# Side-chain swaps in a nanobody against MmcQ

The target was the MmcQ protein from Oscillospiraceae.

Target sequence: MTRDQIFAYVKEKYSTLPEYLWNSAPNYAVLRNTSNQKWYGIIMDIPENKVGLSGNEKIDVLIIKGKPDDIVHIVEMDGFAPAYHMNKKHWFAIILKHFTEQNKAVVTGLIDKSYQLSGK

Starting nanobody, numbered sequentially along the chain: EVQLQASGGGFVQPGGSLRLSCAASGSLSGFDEVGWFRQAPGKEREFVSAIDAGDSGGSYYADSVKGRFTISRDNSKNTVYLQMNSLRAEDTATYYCAPVSSDSYLPLADYWGQGTQVTVSS

Predicted complex (target, then binder):
């Protein structure tokens, strides 16, 4: 999956447009719940080794909210990792290049849960 | 726009304590959370602690300071405090405060006013 596919999904479902808040990290894209302005996602372009991979190529990861008990298990699964720069108890990373059209519903389902958690 | 200003730094011996203040130029209730960050010479700026500025409550700490530092807020004074106990030489840094999103270790935007210097020396 690509960041543009994520942007299309959240625009259609939640009216979210990406926000770019940092000059030092111009490609970091914040996804904000429009009802309360809380973040429910952030897409970062970071070196692979920041999410447990063996290279230093910059890749897109999607960092979203989850329940702490769920996150403990999710981060052990293929295509997932502990959050980078976000609280690892409440956030986890999705390595977007590991997901295809056949399993993109896993990613969109997890985005929906993150949005619901940001609303509480 | 509301500005945040850090103060209260100083010189202390190892094992000593300091309390830092982060004063807002307006109401703290306009922020979701406020965070403390620090930067030592030759190192990258790092997260220290954050607190929810609203009624929901919640405090977050970097592993390196957990159990030694306590973050708190006083909305009547529009101020966030960082109580630093059991200080160590590695806590020597310039300390900054900034608005953050809930559970984020990133500031809401590029915002770095003047910090306050903390020096822990034997």
């Amino acid at each position: 999956m690509t960041r543009d596919q994520i942007f299309a999904y959240v625009k259609e479902k939640y009216s979210t447009l990406p926000e770019y808040l940092w000059n030092s990290a111009p490609n970091y894209a914040v996804l904000r719940n429009t009802s309360n302005q809380k973040w429910y996602g952030i897409i970062m372009d970071i070196p692979e080794n920041k999410v447990g991979l063996s290279g230093n190529e910059k890749i897109d990861v999607l960092i979203i909210k989850g329940k702490p008990d769920d996150i403990v298990h999710i981060v052990e699964m293929d295509g997932f990792a502990p959050a980078y720069h976000m609280n690892k108890k409440h956030w986890f990373a999705i390595i977007l290049k590991h997901f295809t059209e056949q399993n993109k519903a896993v990613v969109t389902g997890l985005i929906d849960k993150s949005y619901q958690l940001s609303g509480k | 726009e509301v500005q945040l200003q850090a103060s209260g730094g100083g010189f202390v011996q190892p094992g000593g304590s300091l309390r830092l203040s982060c004063a807002a130029s307006g109401s703290l209730s306009g922020f979701d959370e406020v965070g403390w960050f620090r930067q030592a010479p030759g190192k990258e700026r790092e997260f220290v602690s954050a607190i929810d500025a609203g009624d929901s409550g919640g405090s977050y700490y970097a592993d390196s300071v957990k159990g030694r530092f306590t973050i708190s807020r006083d909305n009547s004074k529009n101020t966030v405090y960082l109580q630093m106990n059991s200080l160590r030489a590695e806590d020597t840094a310039t300390y900054y405060c900034a608005p953050v999103s809930s559970d984020s270790y990133l500031p809401l935007a590029d915002y770095w006013g003047q910090g306050t210097q903390v020096t822990v020396s034997s």

All structures and effects described here were computed, and none was measured in an experiment.

Round 1. The swap D103G, in the binder's CDR3, was predicted to strengthen binding. The aspartate had packed against the target's N87 and shared a backbone-to-backbone hydrogen bond with it. Glycine gave up the packing but kept the bond, while the binder's L106 gained contact with the target's Y28. The backbone therefore seemed to be the useful part of this residue, and glycine's flexibility may have helped the loop settle. D103G was carried forward.

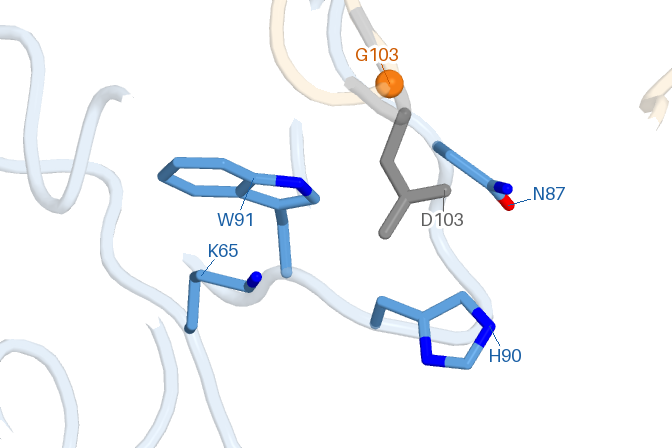
D103G near the target's K65, N87, H90 and W91, with the old side chain in gray, the new one in orange and target residues in blue. Only one of the repeated predictions is pictured each time, with dashes for its possible hydrogen bonds; the description keeps to bonds found in a majority of the models.

Round 2. At the same position, G103L was predicted to weaken binding greatly compared with the best design so far. Glycine had made the backbone hydrogen bond to the target's N87, but with leucine the binder could not be placed reliably. A bulky hydrophobic side chain probably suited this spot less well than a short polar one or none at all. G103 stayed.

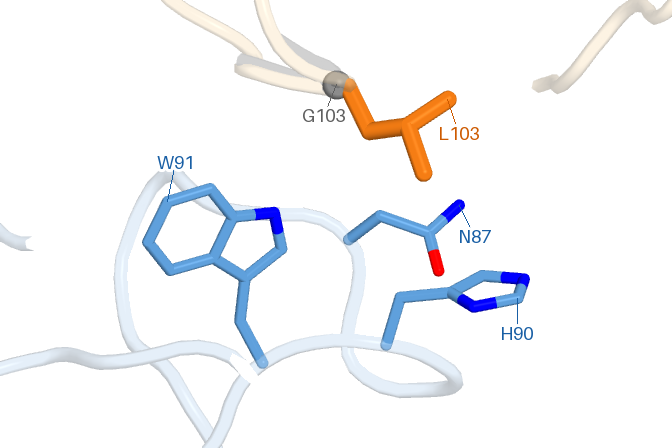
G103L with the target's N87, H90 and W91.

Round 3. L108P, farther along CDR3, was predicted to make binding much weaker. The leucine had rested against the target's W39, and the proline variant yielded no dependable model of the complex. Proline has less hydrophobic reach and restricts the backbone, either of which could have disturbed the fit. Leucine was retained.

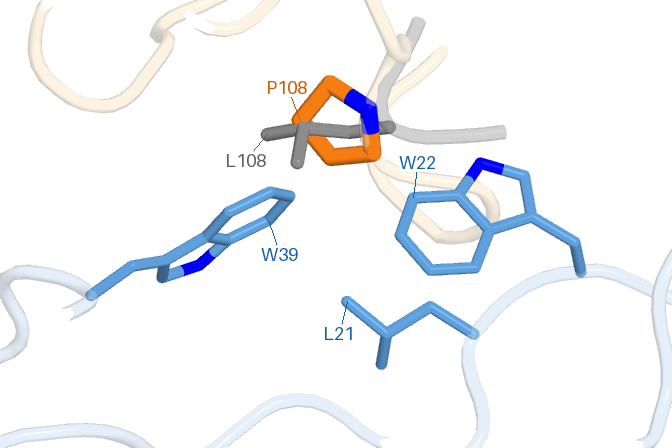
L108P with the target's L21, W22 and W39.

Round 4. For P107V, also in CDR3, the prediction was a severe weakening of binding. In the starting design, this proline's backbone had formed a hydrogen bond to the target's W22. With valine, the binder's position became uncertain. Valine could in principle accept the same bond, so proline's value may have lain in how its ring shaped the loop. The swap was discarded.

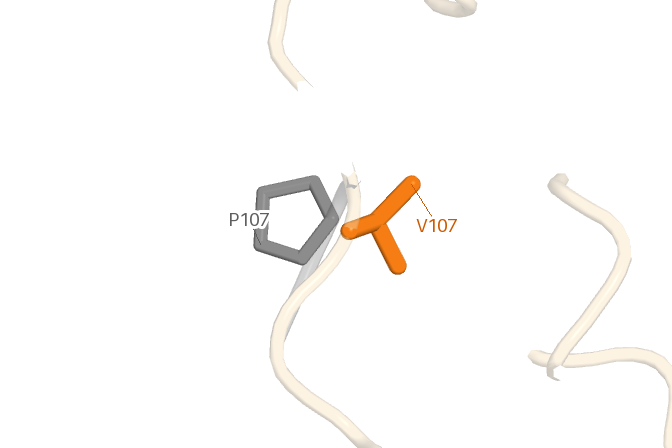
Close-up of P107V, with no target residue near enough to be drawn.

Round 5. D32G, in CDR1, was predicted to weaken binding sharply. The aspartate had formed a salt bridge with the target's K38, an interaction that glycine cannot supply, and no trustworthy binding arrangement emerged. This suggested that the charge pair helped to anchor the binder from outside CDR3. D32 was kept.

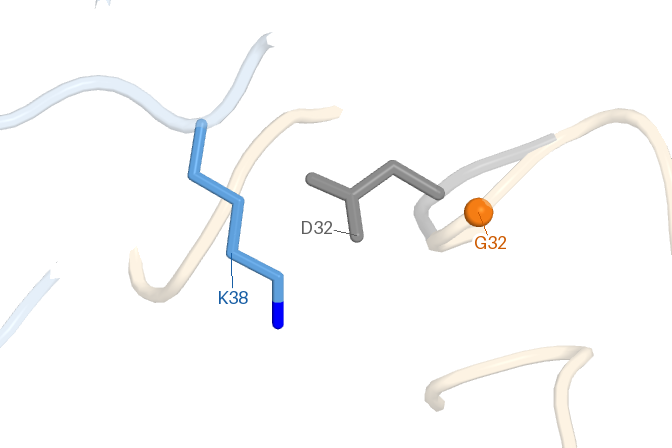
D32G with the target's K38.

Round 6. With L108W in CDR3, predicted binding was far weaker. Leucine had packed against the target's W39, whereas the tryptophan variant had no well-defined position on the target. Although aromatic rings often stack favorably, this one may have been too large for the space. Together with the proline result, that pointed to a need for a particular size and shape, and L108 remained.

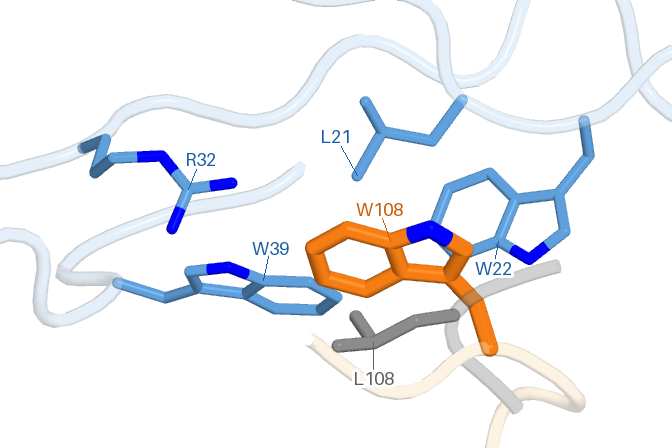
L108W with the target's L21, W22, R32 and W39.

Round 7. The CDR1 swap D32L was predicted to weaken binding substantially. Leucine is close to aspartate in size but cannot form its salt bridge with the target's K38, and the complex could not be modelled with certainty. Since both glycine and leucine fared poorly, the missing negative charge was the simplest explanation. The best design so far still carried only D103G.

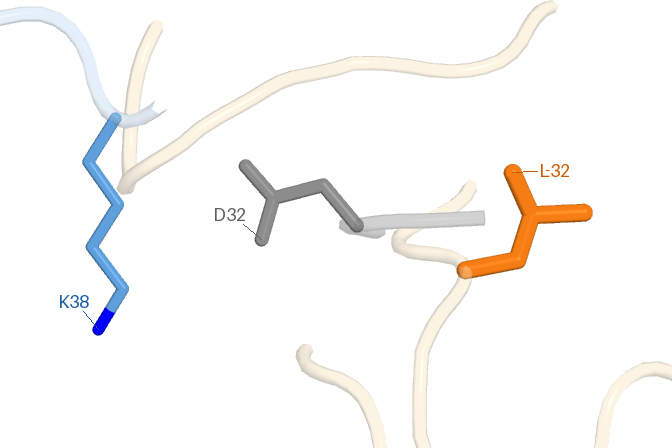
D32L with the target's K38.

Round 8. L106F, in CDR3, left predicted binding essentially unchanged. Leucine had packed against the target's W22, Y28 and H85, and phenylalanine kept these partners while also reaching M44. Elsewhere, the binder's Y105 stopped packing on the target's N87, L108 lost contact with the target's W39, and D110 lost its hydrogen bond to the backbone of the target's N23. This largely hydrophobic patch apparently accepted the ring, but the losses may have offset the gain. The swap was not adopted.

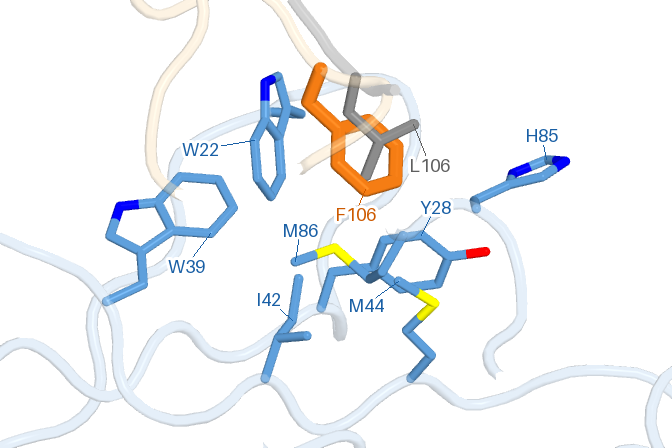
L106F with the target's W22, Y28, W39, I42, M44, H85 and M86.

Round 9. Introducing S102D into CDR3 was predicted to strengthen binding. Serine had packed against the target's W39, hydrogen-bonded to that residue's backbone, and used its own backbone to bond to the target's W91. Aspartate preserved all of this and added packing against the target's K38, whose positive charge plausibly favored an acidic neighbor.

The rest of the loop adjusted too. The binder's Y105 gained a hydrogen bond to the target's N87 but stopped packing on H85 and M86. The binder's L106 gained contact with the target's M44 and a backbone hydrogen bond with H85, while its S101 lost contact with the target's W39. S102D joined D103G in the best design so far.

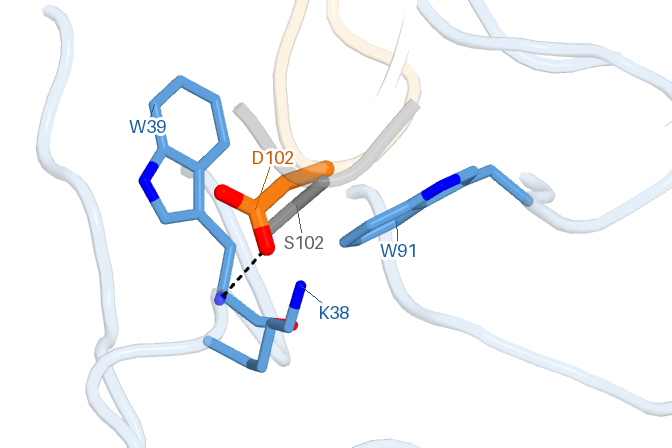
S102D with the target's K38, W39 and W91.

Round 10. D102G was predicted to weaken binding drastically. The aspartate had lain against the target's K38 and W39 and made hydrogen bonds to W39 and W91, but the glycine variant gave no reliable bound structure. Both serine and aspartate could bond to the W39 backbone through their side chains, which glycine could not. Adjacent glycines at 102 and 103 may also have made the loop too mobile. D102 was retained.

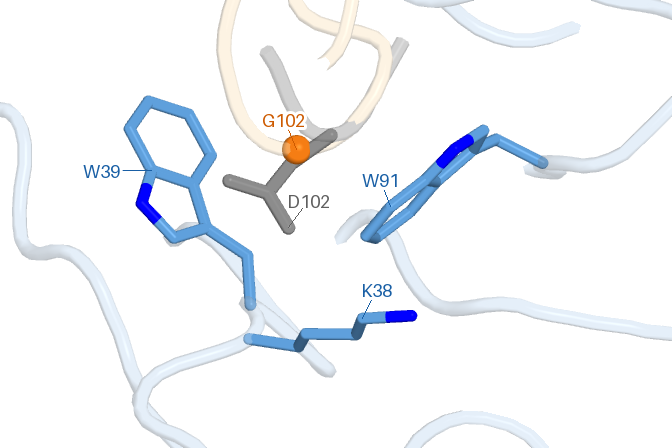
D102G with the target's K38, W39 and W91.

Round 11. Y105Q, in CDR3, brought a large predicted weakening of binding. Glutamine kept tyrosine's backbone hydrogen bond with the target's H85, but lost the packing and hydrogen bond to N87 and lay against H85 and M86 instead. The binder's D102 no longer packed on the target's W39, and L106 lost its contact with the target's M44 and its backbone bond with H85. Renewed contacts from the binder's S101 to the target's W39, and from P107 to the target's W22, did not compensate. The aromatic ring may have helped to seat the whole loop, and Y105 stayed.

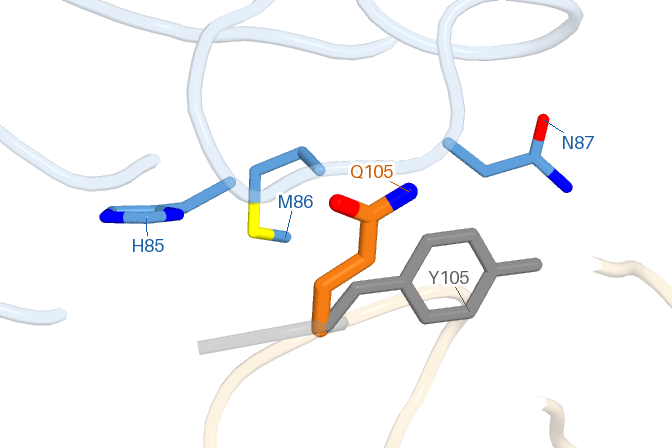
Y105Q with the target's H85, M86 and N87.

Round 12. D32E, in CDR1, was predicted to strengthen binding. Glutamate preserved the aspartate's salt bridge with the target's K38, and the binder's D102 now formed a salt bridge with that lysine as well. The longer side chain may have let K38 sit where acids from both loops could reach it. Unlike glycine and leucine at this position, glutamate changed the reach while keeping the charge. It was carried forward with S102D and D103G.

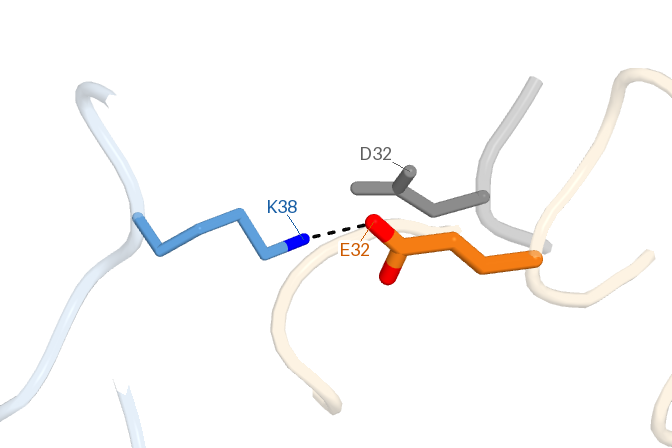
D32E with the target's K38.

Round 13. D52E, in CDR2, was predicted to weaken binding greatly. The aspartate had made no consistent contact with the target, whereas glutamate formed hydrogen bonds to the target's N87 and H90. These added contacts did not explain the outcome. One possibility was that drawing a charged group out of water cost more than the new bonds repaid. D52 was kept.

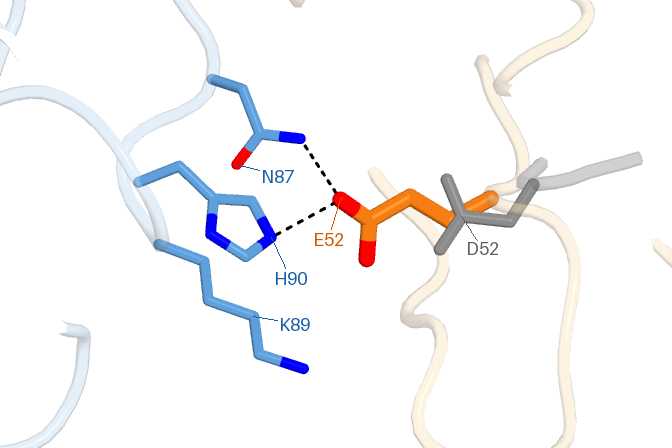
D52E with the target's N87, K89 and H90.

Round 14. Much weaker binding was predicted for Y105D in CDR3. Tyrosine had packed against and hydrogen-bonded to the target's N87, besides pairing its backbone with that of H85. With aspartate, the model could not settle on a placement for the binder. As with glutamine, a smaller polar side chain seemed a poor substitute for the broad aromatic surface, and tyrosine remained.

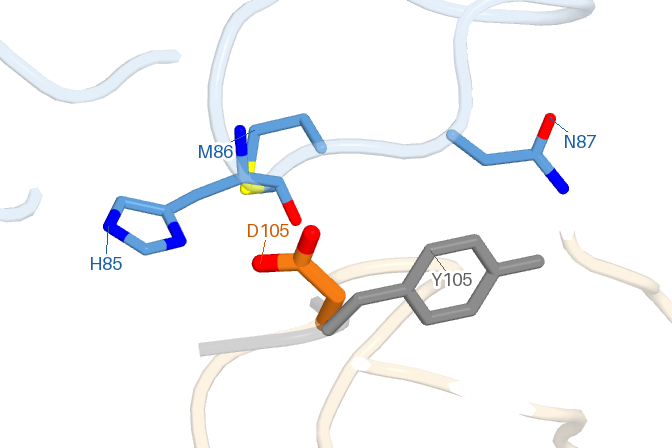
Y105D with the target's H85, M86 and N87.

Round 15. L108P, now made on the design carrying D32E+S102D+D103G, was again predicted to weaken binding severely. Here leucine had packed against the target's W22, and proline kept no lasting contact with the target. The binder's P107 regained its backbone hydrogen bond to W22, but its framework residue Y60 lost contact with the target's K89. Leucine's reach toward a tryptophan thus appeared useful in both settings, and it was retained.

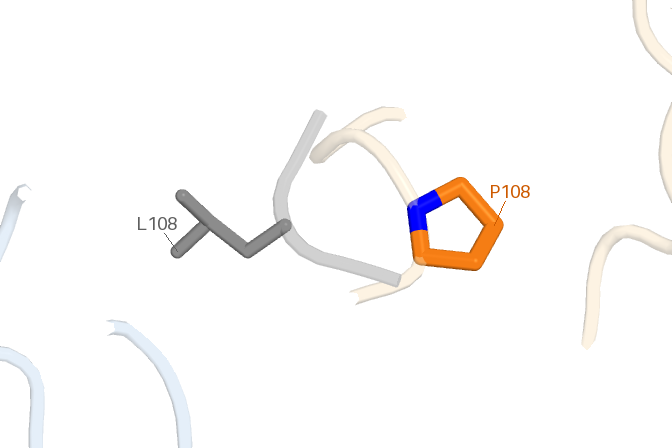
L108P, with the earlier binder superimposed on the new pose and no target residue near enough to be drawn.

Round 16. The CDR3 swap S104Y was predicted to weaken binding by a wide margin. Serine had fitted against the target's W39 and M86, while the tyrosine variant could not be positioned with any assurance. The space beside those residues was probably too tight for a ring. S104 stayed.

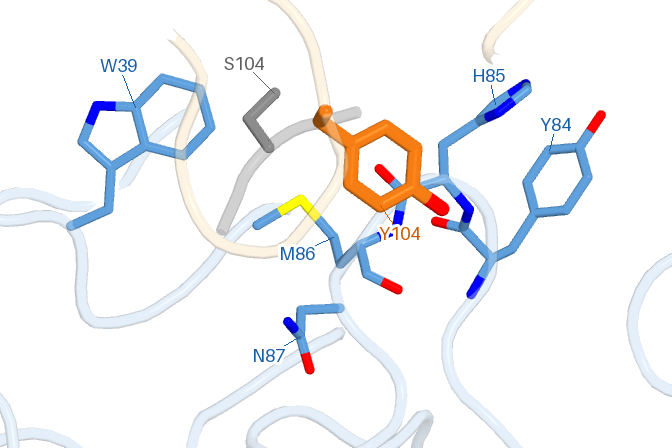
S104Y, with the variant superimposed on the earlier design's pose beside the target's W39, Y84, H85, M86 and N87.

Round 17. With A109D in CDR3, binding was predicted to weaken considerably. Alanine had made no persistent contact, and aspartate only grazed the target's L21 and W22. The binder's S101, Y105 and P107 picked up contacts with the target's W39, H85 and W22, respectively. However, the salt bridge from D102 to the target's K38 disappeared, as did the hydrogen bond from Y105 to the target's N87 and the packing of Y60 on the target's K89. A charge beside hydrophobic residues may have shifted the loop, and the swap was discarded.

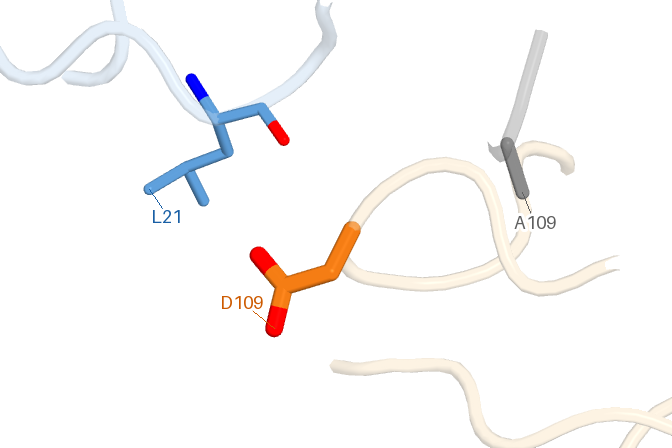
A109D near the target's L21, with the earlier binder superimposed on the new pose.

The best design overall was that of round 12, carrying D32E+S102D+D103G. It had a confidently modelled interface and was predicted to bind far more strongly than the starting nanobody.

Final sequence: EVQLQASGGGFVQPGGSLRLSCAASGSLSGFEEVGWFRQAPGKEREFVSAIDAGDSGGSYYADSVKGRFTISRDNSKNTVYLQMNSLRAEDTATYYCAPVSDGSYLPLADYWGQGTQVTVSS

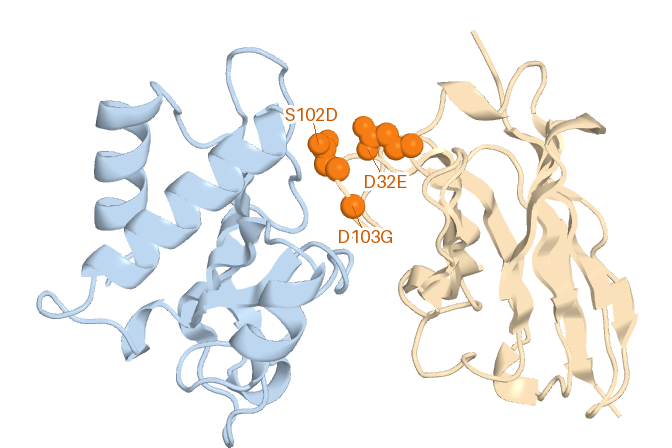
The whole final complex, with the target in pale blue, the binder in pale orange and the side chains that differ from the start as orange spheres.

Against this target, the predictions favored an interface carried mainly by CDR3, supported by position 32 in CDR1 and by framework Y60 lying against the target's N87 and K89. The target's K38 was best met by acidic binder residues, with glutamate at 32 and aspartate at 102, the latter also engaging the target's W39 and W91. Small residues suited the next positions: glycine at 103 for the backbone bond to the target's N87, and serine at 104 against its W39 and M86. Tyrosine was preferred at 105, beside the target's H85 and N87. Position 106 suited a hydrophobic side chain facing the target's W22, Y28, M44 and H85, with leucine and phenylalanine about equal. Proline at 107 and leucine at 108 were favored near the target's W22.

The predictions argued against removing the charge at binder position 32, losing the side chain at 102, adding bulk at 103 or 104, and replacing the ring at 105 with a smaller polar group. They also disfavored valine at 107, proline or tryptophan at 108, aspartate at 109 and glutamate at 52, even though that glutamate made new hydrogen bonds to the target.